Antibody Fv variants against a Chloroflexota glutaredoxin domain-containing protein

The Fv covered a mixed surface on its target, a glutaredoxin domain-containing protein from Chloroflexota: a hydrophobic patch where helix met strands, bordered by acidic loops and the start of the chain. All structures and outcomes here were predicted by computation, and none was checked by experiment.

Target sequence: MITVFTHPECEYSKMLIDDLEESGENFQNIDLLVDPEFWNSVENVCKGNRMTPLTVYEDGSHQVGYNGVASKF

Starting Fv: VH: EVQLVQSGAEVKKPGASVKVSCKASGYTFTGHYIHWVRQAPGQGLEWIGGIYPESGFTFYRRKFQGRVTMTADTSTSTVYMELSSLRSEDTAVYYCARVDSLNAAADYWGQGTLVTVSS VL: DVQVTQSPSSLSASVGDRVTITCRSSESLLNSSGTNGLSWYLHKPGKAPQLLIYEASNRASGVPDRFSGSGSGTDFTLTISSLQPEDFATYYCQQTLELLQTFGQGTKVEIK

The two are predicted to dock like this:
Amino acid sequence: MITVFTHPECEYSKMLIDDLEESGENFQNIDLLVDPEFWNSVENVCKGNRMTPLTVYEDGSHQVGYNGVASKF
Amino acid sequence: EVQLVQSGAEVKKPGASVKVSCKASGYTFTGHYIHWVRQAPGQGLEWIGGIYPESGFTFYRRKFQGRVTMTADTSTSTVYMELSSLRSEDTAVYYCARVDSLNAAADYWGQGTLVTVSS
Amino acid sequence: DVQVTQSPSSLSASVGDRVTITCRSSESLLNSSGTNGLSWYLHKPGKAPQLLIYEASNRASGVPDRFSGSGSGTDFTLTISSLQPEDFATYYCQQTLELLQTFGQGTKVEIK
């Protein structure tokens, strides 16, 4: 199952979640406002930056942003 | 042949840290997650967290957040797990395991590293 | 988080017996791809765990055909059709659907 790291104040996170829900794709959402300890996982792949959304695929690949754009915190 | 070889047993005092190594061979190191799993005496298997060595992506069970750090050295094909602020309940055998990239199962395991935390 | 619970916690059996162990998940483990994120392991004292079954029903390489897995969604079963002396061990299910993974509490299979 894919995992997305999101923030409720990030419009791109909202757009990504809406697309996943419309497609019927299984996904786990980790809300970084609710679970701020998971910022560590985002920072490790974003060169220390806090960027959302982050998508992590089952094969270990990842994607930062939604259509090439991300929020930075 | 896929192999995961772990560092030797450790004896630590409460409040100390331990760093366990896991050297991988026989496969493309950067293409697989490595998970860490422990078993305390008389207990079942407990999943701790994992790392994807290519990107450095890490993820930890909530109870270990803030105490565990996983790192990878791709030049030596080695993963490390450091656990800090050790308590007696951290006494366990610690395993590293390779995760299959397609089915997410832990198909190859290290031999285990006993960490004993005692005063 | 997704929890998995095994039943029974332990059992006693003789060589040649059919053994059935169940694993129940708090949430469905069925992925959009149609596979279930559930694995089974065998663990003996002093040895590393050994993968038996992945994706609920697929036997790992080198695992004897007396081991089989079945189930989907929330209810899963490991079956040993004819218990052998080397099969006395503790068995674990693991959910692998979510990033944060979970083991069952284990089922110890002992000689009767």

Binder residues are marked HC (heavy chain) or LC (light chain), and unmarked residues belong to the target. Numbering is sequential along each chain. Each trial was made from, and compared with, the parent sequence, meaning the best design up to that point.

Trial 1. HC Leu102Arg replaced a CDR-H3 leucine that had no stable contact with the target. Predicted affinity rose, and the variant became the parent sequence. The arginine made no lasting contact either, so contacts did not explain the gain, although its charge may have suited the acidic target.

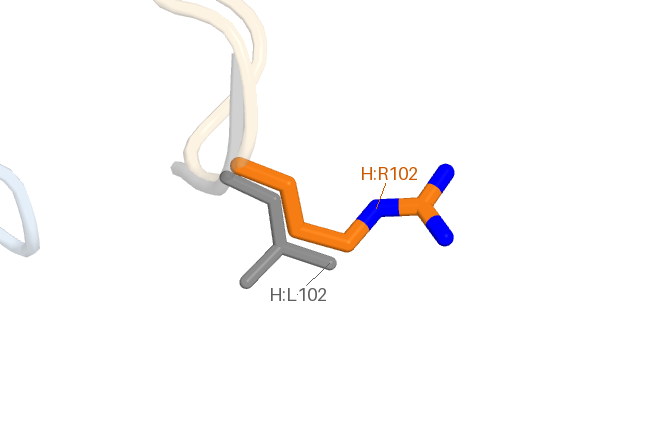
HC Leu102Arg, with the old side chain gray and the new one orange; target residues, blue in close-ups, are too distant to appear here. Throughout, dashed lines are the polar contacts of just the one model drawn; some don't hold up in repeat predictions, and the text doesn't count them.

Trial 2. HC Ser101Lys/LC Asn31Arg/LC Leu99Thr altered three loops. The CDR-H3 serine had grazed Glu58 and Asp59, the CDR-L1 asparagine had hydrogen-bonded to Glu58, and the CDR-L3 leucine's backbone had bonded to Gln28. The variant was far inferior by the score and was dropped. It could not be placed reliably on the target, and no single change could be blamed.

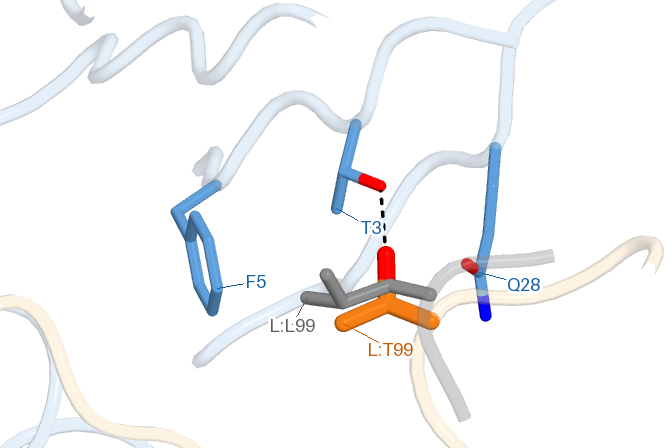
LC Leu99Thr beside target Thr3, Phe5 and Gln28.

Trial 3. HC Ser101Lys alone changed the serine at the edge of Glu58 and Asp59. Predicted affinity fell, so the serine stayed. The lysine only brushed those acids and formed no salt bridge. HC Arg62 gained packing against Phe38 but lost a salt bridge to Glu37, and LC Ser32 lost hydrogen bonds to Asn26, suggesting that the longer side chain shifted the fit.

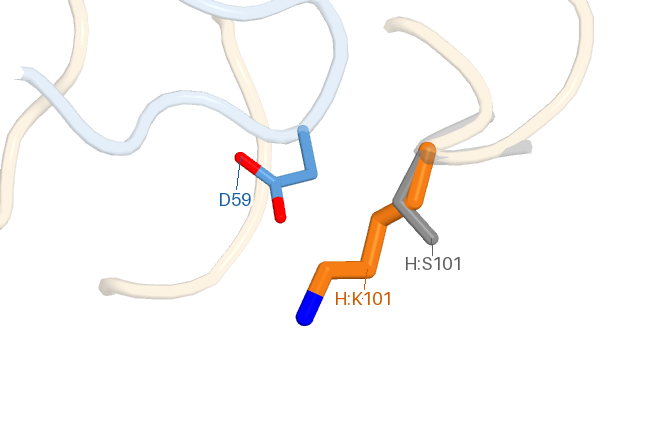
HC Ser101Lys near target Asp59.

Trial 4. HC Phe57Tyr/LC Leu97Met/LC Glu98His changed a CDR-H2 ring nestled among Phe5, Ser41, Val45 and Val56, plus two CDR-L3 residues lying against Met1, the glutamate also touching Gln28. A large fall in predicted affinity left the parent sequence in place. No dependable complex emerged. The added hydroxyl may have been unwelcome in a mostly nonpolar pocket, but that change was not isolated.

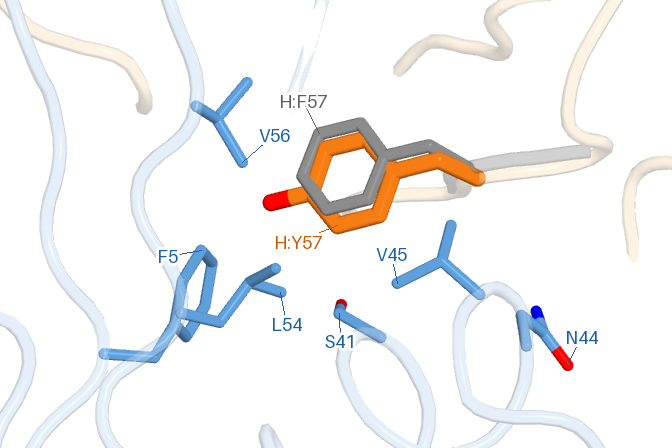
HC Phe57Tyr, overlaid on the parent's pose, among target Phe5, Ser41, Asn44, Val45, Leu54 and Val56.

Trial 5. HC Gly56Arg added a side chain where CDR-H2 just reached Asn44. This variant was superior by the score and was carried forward. The arginine also only skimmed Asn44, but HC Tyr33 gained a hydrogen bond to the Tyr57 backbone. The benefit was probably indirect, through loop seating or overall charge.

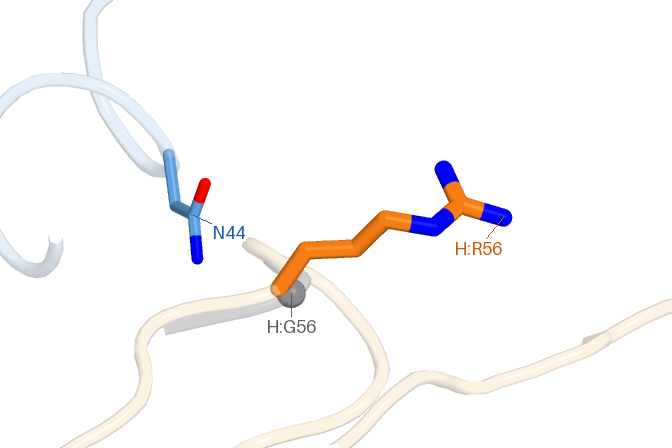
HC Gly56Arg next to target Asn44.

Trial 6. LC Gly37Arg replaced a CDR-L1 glycine with no persistent target contact. Predicted affinity fell sharply, and the parent sequence was retained. The arginine formed a salt bridge with Glu58, but hydrogen bonds from HC Tyr33 to Tyr57 and from LC Ser32 to Asn26 were lost. In this sequence, making room for the ion pair apparently cost more than it returned.

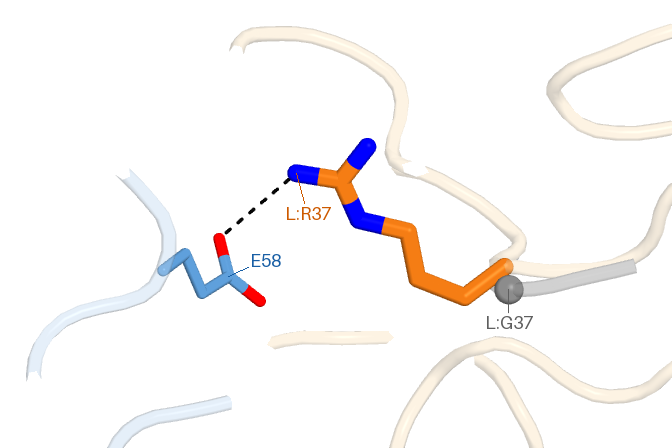
LC Gly37Arg with target Glu58.

Trial 7. LC Glu98Lys reversed the charge of a residue resting against Gln28. The result was far inferior by the score and was discarded. The lysine touched both Met1 and Gln28, while HC Tyr33 and LC Ser32 lost their bonds to the target backbone. A positive charge may have sat poorly near the target's amino terminus.

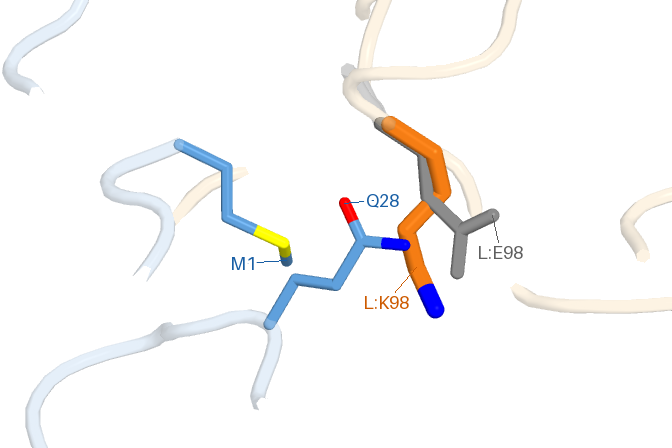
LC Glu98Lys beside target Met1 and Gln28.

Trial 8. HC Ser55Gly removed a CDR-H2 side chain in marginal contact with Asn44, Val45 and His62. Predicted affinity fell steeply, and the serine was kept. The variant had no well-defined position on the target. Glycine may have loosened the loop that presented HC Phe57.

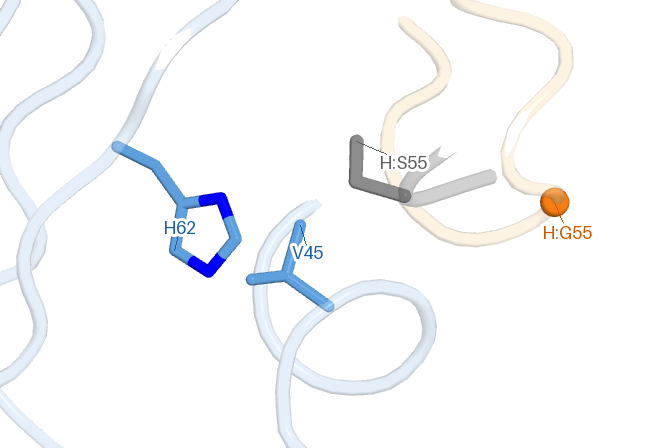
HC Ser55Gly, overlaid on the parent's pose, near target Val45 and His62.

Trial 9. HC Tyr52Asp replaced a CDR-H2 tyrosine that lay over Gly60 and hydrogen-bonded to the Asp59 backbone. By the score it was far inferior, and it was not kept. Its binding geometry was uncertain. Aspartate probably gave up the ring's flat packing on glycine while bringing negative charge to an acidic loop.

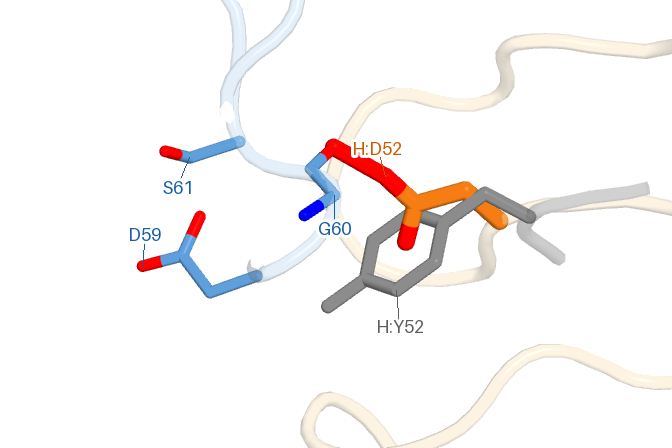
HC Tyr52Asp with target Asp59, Gly60 and Ser61.

Trial 10. LC Ser32His changed a CDR-L1 serine that hydrogen-bonded to both the side chain and backbone of Asn26. Predicted affinity fell, leaving the parent sequence as it was. Histidine leaned on Asn26, kept the bond from its own backbone and reached the Gly24 backbone. These contacts seemingly did not make up for the short-range bonds of the serine hydroxyl.

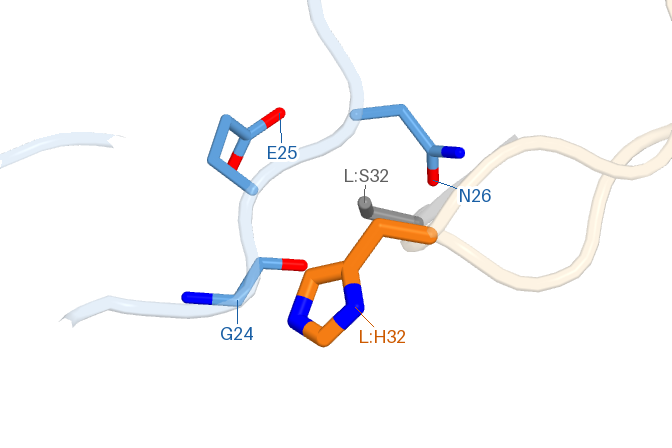
LC Ser32His alongside target Gly24, Glu25 and Asn26.

Trial 11. HC Ser55Tyr/LC Ser32Asn/LC Leu100Trp enlarged the serine bordering Asn44, Val45 and His62, the serine bonded to Asn26, and a CDR-L3 leucine set against Phe38. The combination was rejected as far inferior by the score. No trustworthy placement was found. Crowding was plausible at any of the three sites.

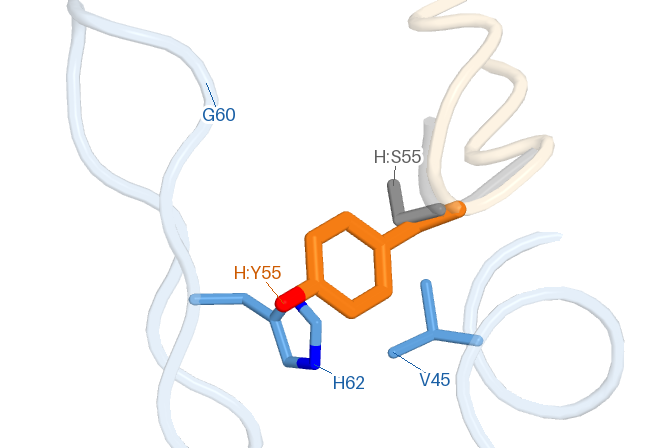
HC Ser55Tyr, overlaid on the parent's pose, with target Val45, Gly60 and His62.

Trial 12. HC Ser101Lys/LC Ser33Asn/LC Gly37Arg changed the serine skirting Glu58 and Asp59 and two CDR-L1 residues without stable contacts. Predicted affinity fell a long way, and none of the changes was adopted. The complex was too uncertain to interpret. The lysine and arginine had each been unfavorable alone and probably contributed.

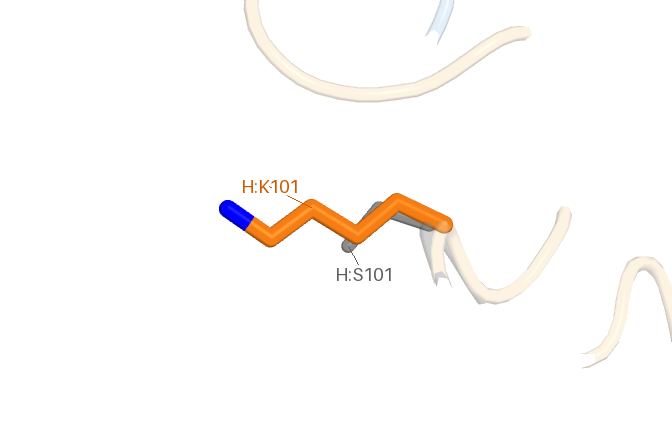
HC Ser101Lys, overlaid on the parent's pose, with no target residue near enough to draw.

Trial 13. LC Leu97Arg put a charge in place of a leucine that rested on Met1. This proved far inferior by the score and was set aside. The arginine still lay against Met1, but LC Ser32 lost its bond to the Asn26 backbone. As at the neighboring position, a cation seemed a poor partner for the terminal methionine.

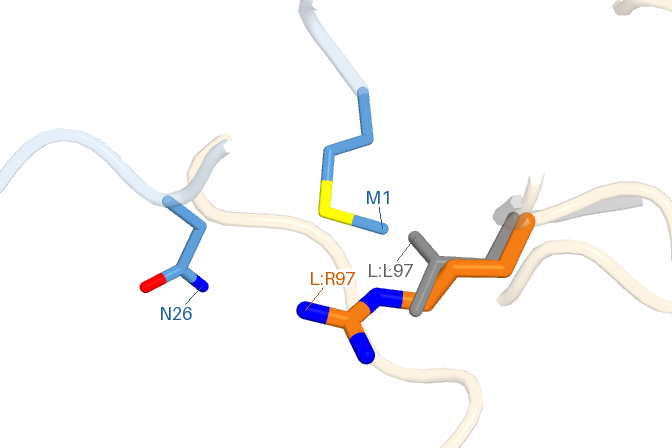
LC Leu97Arg near target Met1 and Asn26.

Trial 14. HC Ser55Tyr was made alone, at the serine lightly touching Asn44, Val45 and His62. There was a large fall in predicted affinity, and the parent sequence stood. No reliable arrangement resulted. The ring was probably too bulky here, and this change could by itself have accounted for trial 11.

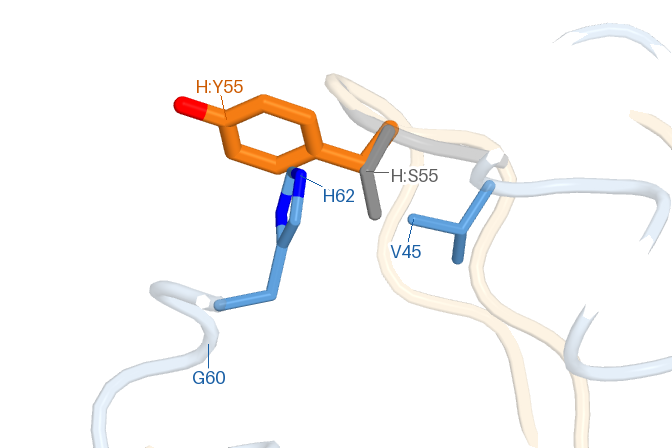
HC Ser55Tyr, superimposed on the parent's pose, beside target Val45, Gly60 and His62.

Trial 15. HC Ser55Trp/LC Asn31Val/LC Glu98Leu put hydrophobic residues in place of that same serine, the asparagine bonded to Glu58 and the glutamate against Gln28. Far inferior by the score, the variant went no further. Its contacts could not be assigned with confidence. Tryptophan may have crowded the site, as suspected for tyrosine, though the other changes could also have mattered.

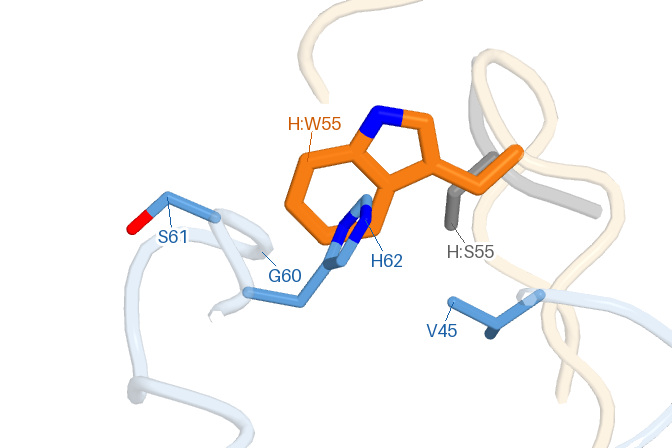
HC Ser55Trp, overlaid on the parent's pose, with target Val45, Gly60, Ser61 and His62.

Trial 16. LC Gly37Arg/LC Leu97Tyr/LC Glu98Phe changed the glycine that lacked stable contacts, the leucine on Met1 and the glutamate on Gln28. Predicted affinity rose, and all three changes entered the parent sequence. The arginine formed a salt bridge with Glu58, and both rings packed against Met1. LC Tyr97 also made a backbone-to-backbone hydrogen bond with Met1 and bonded to Asn26, while the LC Ser32 backbone lost its bond to Asn26. Since the arginine alone had been harmful, the aromatic pair presumably accommodated or outweighed it, though neither ring could be credited separately.

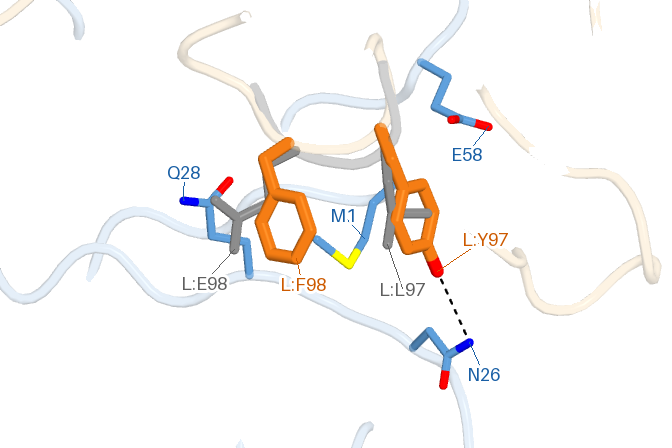
LC Leu97Tyr/LC Glu98Phe with target Met1, Asn26, Gln28 and Glu58.

Trial 17. HC Ser55Asn/LC Tyr97Phe/LC Leu99Tyr altered the serine grazing Asn44, Val45, Gly60 and His62, the tyrosine bonded to Met1 and Asn26, and the leucine whose backbone bonded to Gln28. Predicted affinity fell heavily, so the changes were dropped. The asparagine bonded to Gly60 and His62, and LC Tyr99 kept the backbone bond while packing against Gln28, Ile30 and Phe38. LC Phe97 touched Met1 and Asn26 without hydrogen bonds, and HC Tyr33 lost its bond to Tyr57. Those losses may have outweighed the added contacts, but the changes were not separated.

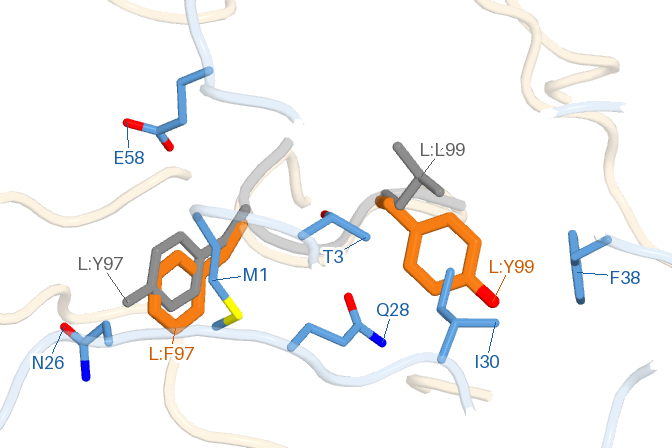
LC Tyr97Phe/LC Leu99Tyr among target Met1, Thr3, Asn26, Gln28, Ile30, Phe38 and Glu58.

Trial 18. HC Thr58Ser/LC Arg37Asn/LC Tyr97Leu changed a CDR-H2 threonine bonded to Asn40, Ser41 and Asn44, the arginine paired with Glu58, and the tyrosine engaging Met1 and Asn26. The variant was far inferior by the score and was not adopted. The serine lost the Asn40 bond, the asparagine scarcely reached Glu58, and the leucine kept only the packing on Met1. Extra contacts from LC Ser32 to Asn26 and LC Phe98 to Gln28 apparently could not offset the combined polar losses.

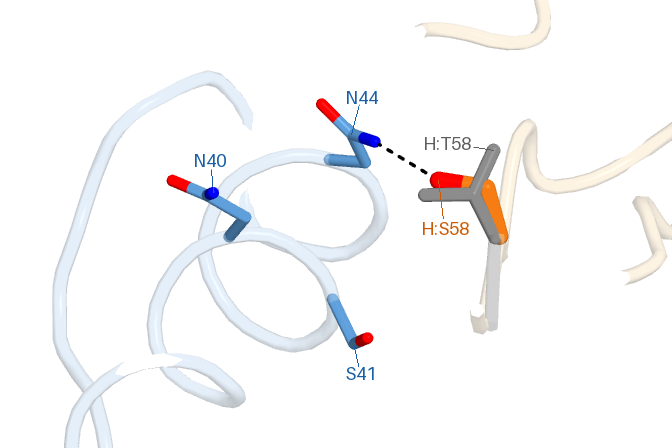
HC Thr58Ser beside target Asn40, Ser41 and Asn44.

The best design came from trial 16 and was far superior to the start by the score, with a confidently predicted interface. It carried HC Gly56Arg/HC Leu102Arg/LC Gly37Arg/LC Leu97Tyr/LC Glu98Phe.

Final Fv: VH: EVQLVQSGAEVKKPGASVKVSCKASGYTFTGHYIHWVRQAPGQGLEWIGGIYPESRFTFYRRKFQGRVTMTADTSTSTVYMELSSLRSEDTAVYYCARVDSRNAAADYWGQGTLVTVSS VL: DVQVTQSPSSLSASVGDRVTITCRSSESLLNSSGTNRLSWYLHKPGKAPQLLIYEASNRASGVPDRFSGSGSGTDFTLTISSLQPEDFATYYCQQTYFLLQTFGQGTKVEIK

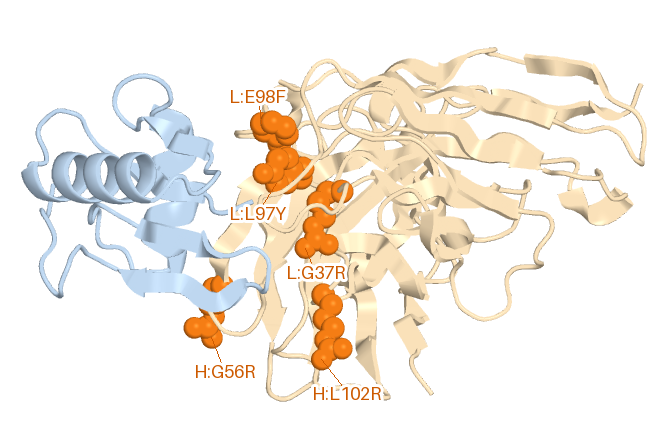
The final complex, with the target pale blue, the binder pale orange and side chains that differ from the start as orange spheres.

The predictions favored a binder that kept its heavy-chain core: nonpolar HC Phe57 among Phe5, Val45 and Val56, the rings of HC Tyr33 and HC Tyr52 over Gly60 with hydrogen bonds to nearby backbone, and HC Thr58 bonding along the helix. HC Arg62 paired with Asp35 and Glu37. On the light chain, the favored arrangement had the small hydroxyl of LC Ser32 at Asn26, the LC Leu99 backbone at Gln28 and LC Leu100 on Phe38. Aromatic LC Tyr97 and LC Phe98 around Met1 were favored as a set with LC Arg37 at Glu58.

Despite the target's acidity, added positive charge helped the predictions only in certain places. Arginine was favored at HC positions 56 and 102, which had little or no direct contact. The predictions argued against lysine at HC 101, cations at LC 97 or 98, and LC Arg37 without its aromatic partners. They also disfavored aspartate at HC 52, histidine at LC 32, and either glycine or a bulky ring in place of HC Ser55, which mattered far more than its faint contacts suggested.